# A helical minibinder against a flagellar basal-body/hook protein domain

This site asks a binder to cover a long, largely helical surface where methionines, leucines and alanines lie among charged side chains. The nonpolar parts offer little to hydrogen-bond with, while the charged groups are costly to strip of water. The target is a flagellar basal-body/hook protein C-terminal domain-containing protein from Alphaproteobacteria.

Target sequence: MLSSLKAGFLFLFLTLIAGGTSTLYAKTSASQDALAQAQRTLTDAMKANNVRLRVASENMANNKTADYVPKKIEMKAKKDPKTKSTSVAVKSITQDKNQMIEVYDPTHPRADAQGRVNMPKLDPLMTMMDMHQAKLENERAMKSYQMTTDMRQRTLQMMN

Starting binder, 80 residues: MDVLESLLEDLEDLLALIDNPALFDALAYAAEVFFDLARDMVDDDDDDDDDDELEELRRRALAAIARGRRRLRRRRRRRR

Computed backbone of the complex, before any changes:
């Protein structure tokens, strides 16, 4: 009789503990999923910005190269099918023929019959500023990723 | 608590510097999730002093997010 009451009390206590830990695991699991989703969004932004930096670097390296057509990058919104959150992706990299100019230089080895040379119409200062902004954005994305990794680790420590 | 305070200070600084809206929103979302969970875990504890301290850290995080969103809105208007 006394052992039956103890067994019932122990069973009730174990179900309360299991219920409580189940709820905490569910909240922590949902938080881990949300933090992981934020990290995927940060990774997508970093990948897109790395392409932006590569394109800007190529344009800068060829700023005075005859017949080089500068490249432009287009971005698009990307939706995570699980959470429907929005991130960014590269849509396309295309040649920007609007950034070309004809220069009259009949002595140039690549001059046409009329003495014209097709040159990139890139402002070197603006191109360097674009590269600098891309580098800063990458640094901030990396710091943001490190911070969210720290948050994920601390969330797991709170469970223990 | 010194570790969470240091994290918040770094978060405040970083949110003030990010100009990319997608990057800002991702970090802001992560911070909201993190401090909400930290508060919820301390609310299950008997220590009321920790509850007040974590809620103040959460308030500071939300304030930093709000400041950053206002800054990003002002920048979008100037480009128009």
């Amino acid at each position: 009789m006394l052992s039956s009451l103890k067994a019932g009390f122990l069973f009730l206590f174990l179900t309360l503990i299991a219920g409580g830990t189940s709820t905490l695991y569910a909240k922590t699991s949902a938080s881990q999923d949300a933090l992981a989703q934020a990290q995927r969004t940060l990774t997508d932004a970093m990948k897109a910005n790395n392409v932006r930096l590569r394109v800007a670097s190529e344009n800068m390296a060829n700023n005075k190269t005859a017949d080089y057509v500068p490249k432009k990058i287009e971005m698009k919104a990307k939706k995570d099918p699980k959470t429907k959150s929005t991130s960014v992706a590269v849509k396309s990299i295309t040649q920007d023929k609007n950034q070309m100019i004809e220069v009259y230089d009949p002595t140039h080895p690549r001059a046409d019959a009329q003495g014209r040379v097709n040159m990139p119409k890139l402002d070197p200062l603006m191109t360097m500023m674009d590269m600098h902004q891309a580098k800063l954005e990458n640094e901030r994305a990396m710091k943001s990723y490190q911070m969210t990794t720290d948050m994920r680790q601390r969330t797991l420590q709170m469970m223990n | 608590m010194d570790v969470l305070e240091s994290l918040l200070e770094d978060l405040e600084d970083l949110l003030a510097l990010i100009d990319n809206p997608a990057l800002f929103d991702a970090l802001a979302y992560a911070a909201e999730v993190f401090f909400d969970l930290a508060r919820d875990m301390v609310d299950d504890d008997d220590d009321d002093d920790d509850d007040d301290e974590l809620e103040e850290l959460r308030r500071r995080a939300l304030a930093a997010i709000a400041r950053g969103r206002r800054r990003l809105r002002r920048r979008r208007r100037r480009r128009r």

No experiment stands behind these structures or binding outcomes; all are computed predictions.

The binder meets the target with two helices and the loop between them. Its first helix runs along target Arg140 to Arg154, and its second lies between that same target helix and the stretch from Leu24 to Leu42. Each design makes one mutation in the running best, initially the starting binder. Mutations always refer to binder residues.

## The middle of the second helix and the face of the first

The first design is Val33Met, and the predicted call is reduced binding. Binder Val33 sits against target Ser31, Ala34 and Leu35, whereas methionine keeps only Ala34. A compact, branched side chain seems to fill this spot better than a long, flexible one.

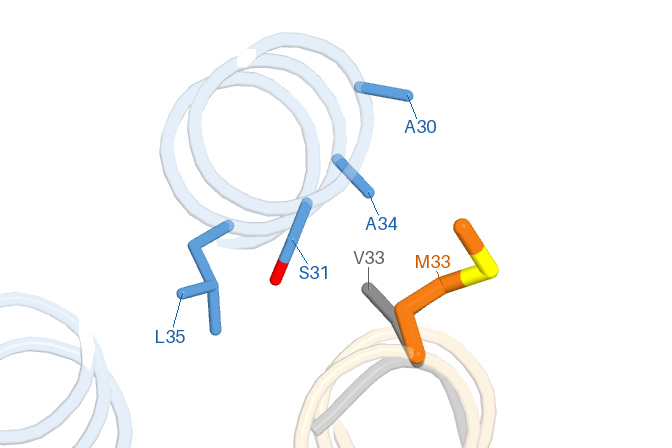
Val33Met beside target Ser31, Ala34 and Leu35, with the old side chain in gray, the new one in orange and target residues in blue. In every panel, a dashed line is a polar contact in that particular model; the text goes by what most predictions agree on, which may be fewer bonds.

Modeling suggests that, upon Leu14Phe, the binder loses much of its affinity. Binder Leu14 lies against target Arg140, Lys143 and Ser144, where the aliphatic stems of the basic residues can offer it a nonpolar surface. The phenylalanine variant yields no reliable bound arrangement, so a poor fit for the ring is only a guess.

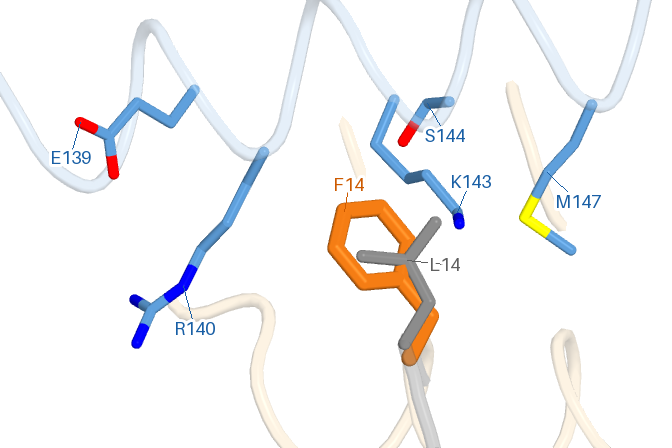
Leu14Phe with target Arg140, Lys143, Ser144 and Met147.

As a variant of the running best, Leu11Phe is predicted to be about as effective a binder. Either side chain rests on target Met147, whose thioether suits both aliphatic and aromatic partners. Elsewhere, binder Leu14 picks up Met147 and binder Leu23 loses target Leu42. The mutation is not kept.

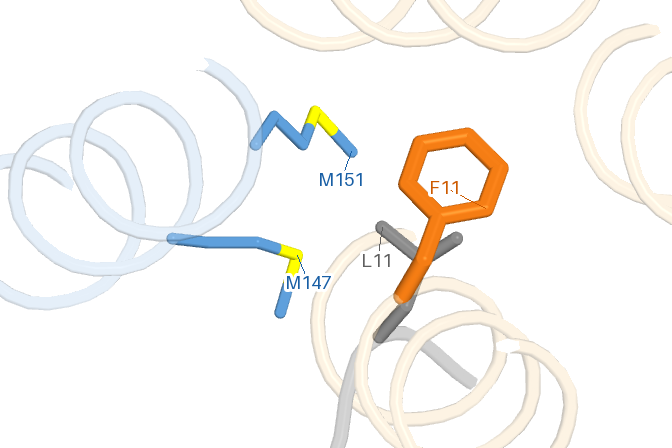
Leu11Phe with target Met147 and Met151.

The computed affinity conferred by Leu14Gly trails that of the running best. Glycine gives up the leucine's hold on target Arg140, Lys143 and Ser144 and has no lasting contact of its own. Target Met147 also loses binder Leu11, though it gains binder Leu27. With both a larger and a smaller residue faring worse, position 14 appears to need something close to leucine's shape; glycine may also loosen the helix.

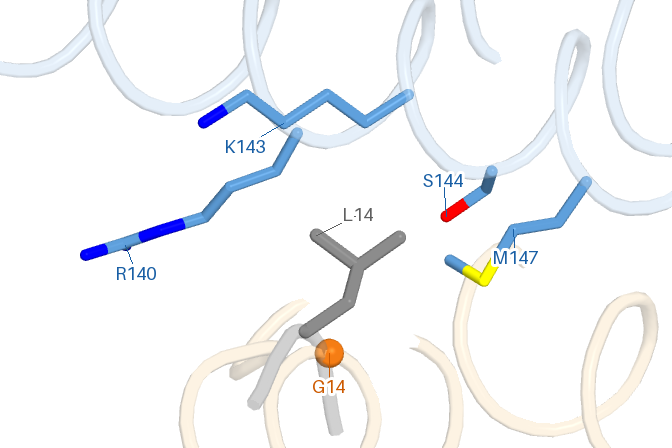
Leu14Gly with target Arg140, Lys143, Ser144 and Met147.

## The flank and far end of the second helix

The Tyr29Lys variant is expected to engage the target about as strongly as the running best. Binder Tyr29 leans on target Ala34, while lysine finds no consistent partner. Losing the ring and adding a charge at no evident cost suggests a position on the rim of the interface. Tyrosine stays.

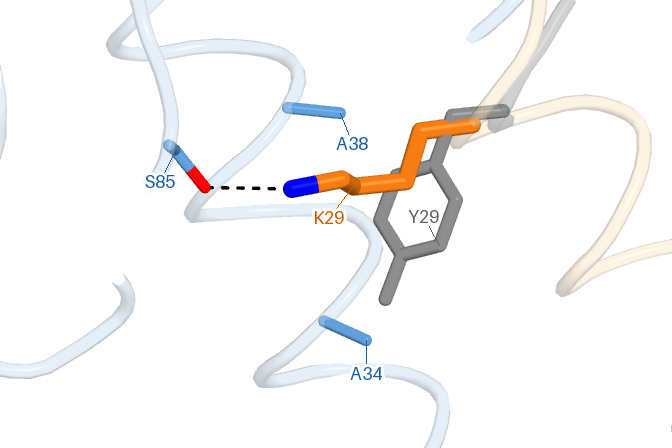
Tyr29Lys with target Ala34, Ala38 and Ser85.

For Leu37Gly, the prediction is essentially no change in affinity. Binder Leu37 touches target Lys27 and Thr155, and glycine maintains neither contact. These polar partners may offer leucine little hydrophobic reward, so its contacts count for less than their presence implies. The running best is unchanged.

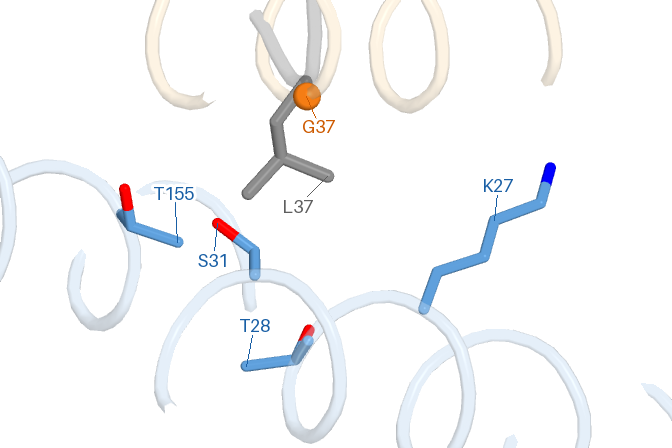
Leu37Gly with target Lys27, Thr28, Ser31 and Thr155.

## The loop and the first helix

The next design is Ile18Glu, and the predicted call is sharply reduced binding. Binder Ile18, in the loop, rests against target Arg140. A glutamate might seem a natural partner for arginine, but no dependable bound structure emerges. One possibility is that the position needs nonpolar bulk, either against the arginine's stem or to hold the turn between the helices.

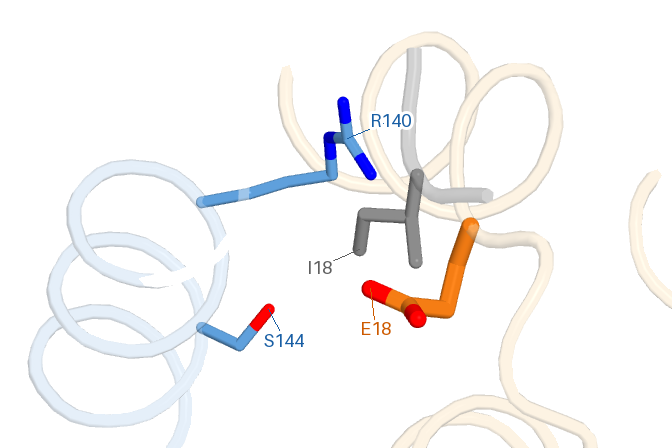
Ile18Glu with target Arg140 and Ser144.

Modeling suggests that Asp10Val costs the binder a large part of its affinity. Binder Asp10 only grazes target Met147, and valine settles against it properly. Binder Leu7 also gains target Met151, but binder Leu14 loses target Arg140. These shifts do not readily explain so large a drop. Removing a negative charge near target Lys143, or putting a β-branched residue in a helix, may contribute.

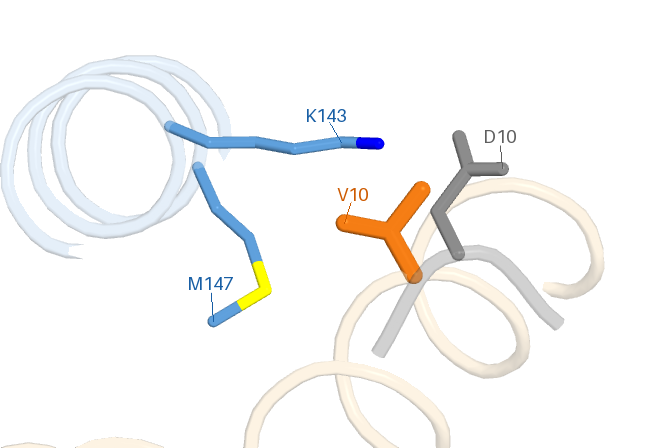
Asp10Val with target Lys143 and Met147.

## The near half of the second helix

Tyr29Leu is predicted to be about as good a binder as the running best. The tyrosine's contact with target Ala34 gives way to glancing touches on Ala34, Gln37 and Ala38. An aliphatic residue thus does no better than lysine here, again suggesting a peripheral position, and it is not adopted.

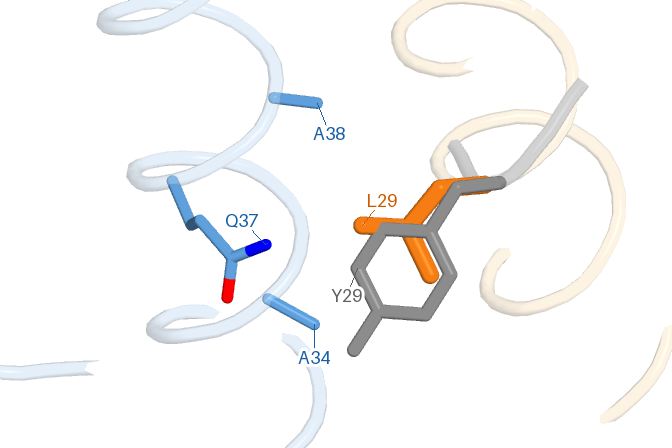
Tyr29Leu with target Ala34, Gln37 and Ala38.

The computed affinity conferred by Ala22Ile exceeds that of the running best. Binder Ala22 scarcely reaches target Thr41, whereas isoleucine extends to Ser87, on a target strand beside the helices. The larger nonpolar side chain probably covers surface that a methyl group leaves open. Ala22Ile is carried forward as the new running best.

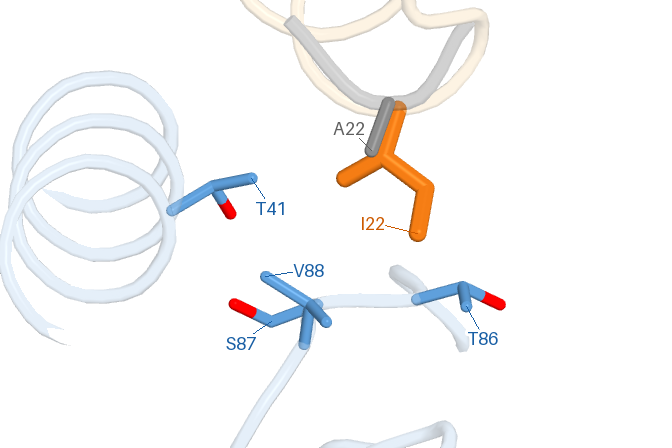
Ala22Ile with target Thr41, Thr86, Ser87 and Val88.

The Ala30Ile variant is expected to engage the target far less strongly than the running best. Binder Ala30 lightly touches target Leu35, Ala38, Thr148 and Met151, which places it between two target helices. With isoleucine, the complex cannot be modeled with confidence. The substitution is the same as at position 22, but this alanine is hemmed in, and its light contacts probably reflect a space with room for little more than a methyl group.

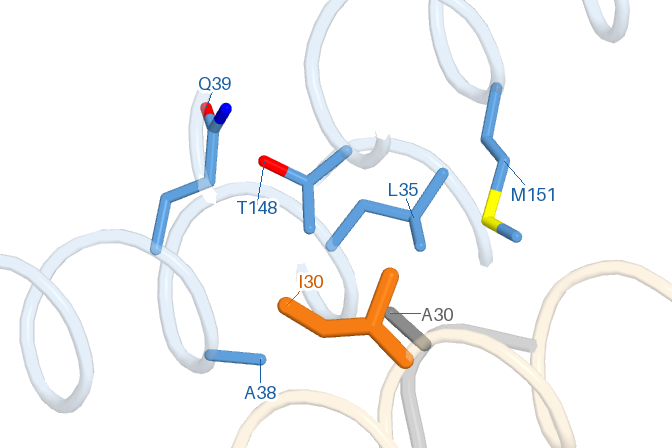
Ala30Ile with target Leu35, Ala38, Gln39, Thr148 and Met151.

## The first helix around target Arg140

For Leu14Phe, now on the Ala22Ile background, the prediction is a large loss in affinity. This time the ring can be placed: it retains the leucine's partners, target Arg140, Lys143 and Ser144, and adds Met147. However, binder Leu7 comes away from Met147 and binder Leu17 no longer lies against Arg140. The ring seems to make its own contacts at its neighbors' expense, consistent with a position that suits leucine's size.

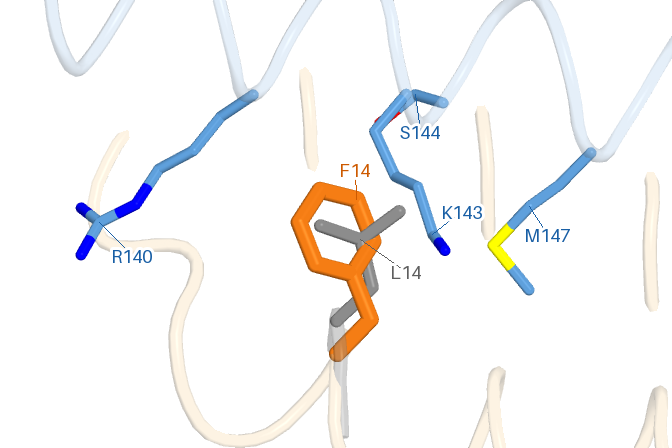
Leu14Phe with target Arg140, Lys143, Ser144 and Met147.

With Leu17Arg, the predicted call is little effect on binding. Both residues rest against target Arg140 and hydrogen-bond to it through the binder backbone. That bond needs no particular side chain, and arginine's stem can plausibly stand in for leucine, which may be why a like charge is tolerated. Leucine is retained.

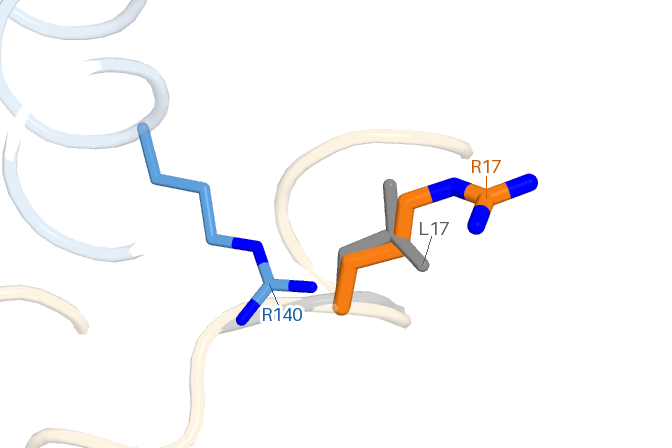
Leu17Arg with target Arg140.

## The two ends of the second helix

Modeling suggests that, upon Leu23Ile, the binder gains affinity. Binder Leu23 contacts target Leu42, Arg140 and Ala141. Isoleucine keeps Leu42 and Ala141, lets go of Arg140, and reaches Ala45 and Glu137. The two residues are isomers, so the benefit likely comes from shape, with the shifted branch fitting better between the target helices. The running best now carries Ala22Ile/Leu23Ile.

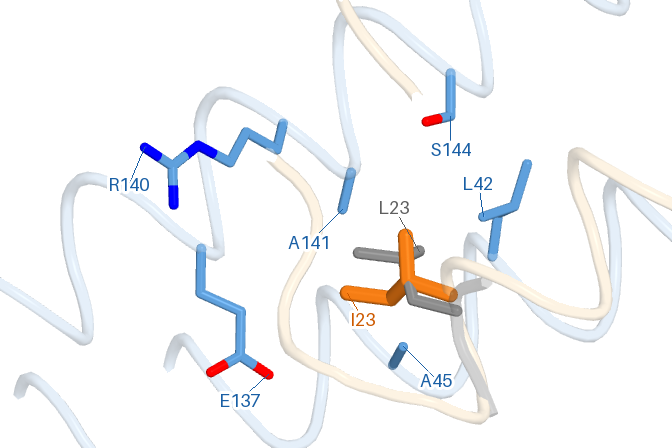
Leu23Ile with target Leu42, Ala45, Glu137, Arg140 and Ala141.

As a variant of this running best, Ala38Ile is predicted to bind about equally well. Binder Ala38 already touches target Met158. Isoleucine does too, while binder Phe34 loses its contact with that methionine. The added bulk appears to take over an existing contact rather than cover new surface, and it is not kept.

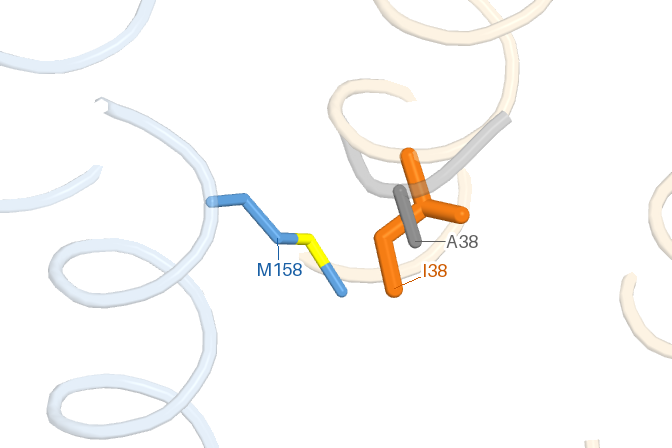
Ala38Ile with target Met158.

## Around target Met151 and Ala34

The computed affinity conferred by Leu7Phe roughly equals that of the running best. Binder Leu7 rests on target Met147, and the ring spreads further, to Asp150 and Met151. Binder Ala30 also settles against target Thr148, but binder Val3 loses target Arg154. The gains and the loss may offset each other, and leucine stays.

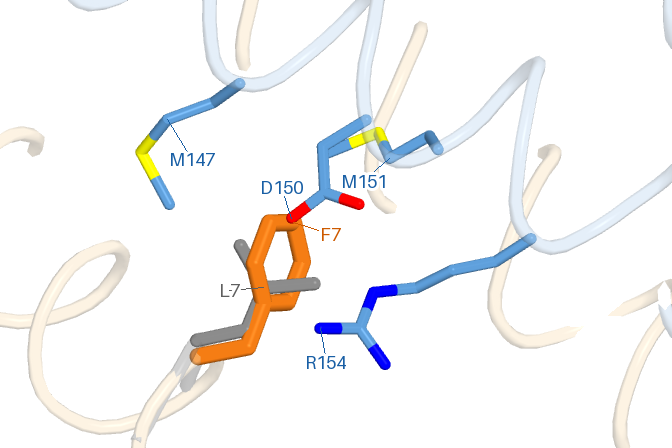
Leu7Phe with target Met147, Asp150, Met151 and Arg154.

The Ala31Ser variant is expected to engage the target about as strongly as the running best. Either residue merely brushes target Met151. The small hydroxyl adds no hydrogen bond to the target and apparently disturbs nothing, so alanine remains.

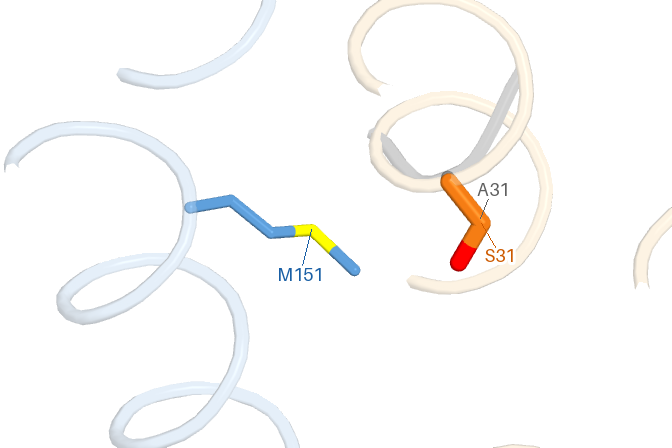
Ala31Ser with target Met151.

For Tyr29Ala, the prediction is no real change in affinity. The contact with target Ala34 disappears, and binder Leu37 also loses target Lys27. Lysine, leucine and alanine all perform much like tyrosine, which suggests that this side chain contributes little. The mutation is not carried forward.

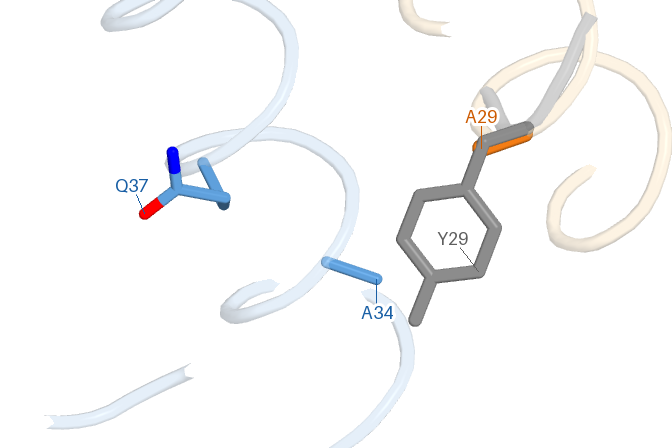
Tyr29Ala with target Ala34 and Gln37.

## The complex as a whole

The overall best design is Ala22Ile/Leu23Ile, predicted to bind far better than the starting binder, with a confidently modeled interface.

Final sequence: MDVLESLLEDLEDLLALIDNPIIFDALAYAAEVFFDLARDMVDDDDDDDDDDELEELRRRALAAIARGRRRLRRRRRRRR

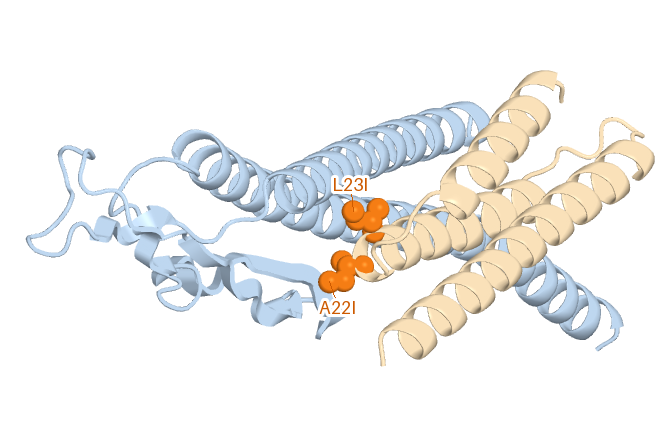
The whole final complex, with the target in pale blue, the binder in pale orange and the Ala22Ile/Leu23Ile side chains as orange spheres.

Two unmutated binder residues make polar contacts not seen at the start: Asn20 hydrogen-bonds to target Glu137, and Asp40 forms a salt bridge with target Lys27. No design tests their contribution.

## What this target wants from a binder

The predictions favor a nonpolar binding face with side chains matched closely to the available space. At the start of the binder's second helix, they favor isoleucine at position 22, reaching target Ser87, and at position 23, among target Leu42, Ala45, Glu137 and Ala141. Further along, they favor a small Ala30 between the target helices and a compact Val33 against target Ser31, Ala34 and Leu35. Around target Arg140 and Lys143, they favor keeping binder Leu14, Ile18 and Asp10.

Binder positions 7 and 11 accept leucine or phenylalanine against target Met147. Positions 17, 29, 31, 37 and 38 tolerate the substitutions tried, without predicted gain. Binder Leu27, Phe34 and Met41 also line the interface, but their requirements are untested.

The changes the predictions disfavor are extra bulk at positions 14 and 30, glycine at 14, methionine at 33, glutamate at 18 and valine at 10. A new contact is not enough in itself, particularly when neighboring residues lose theirs.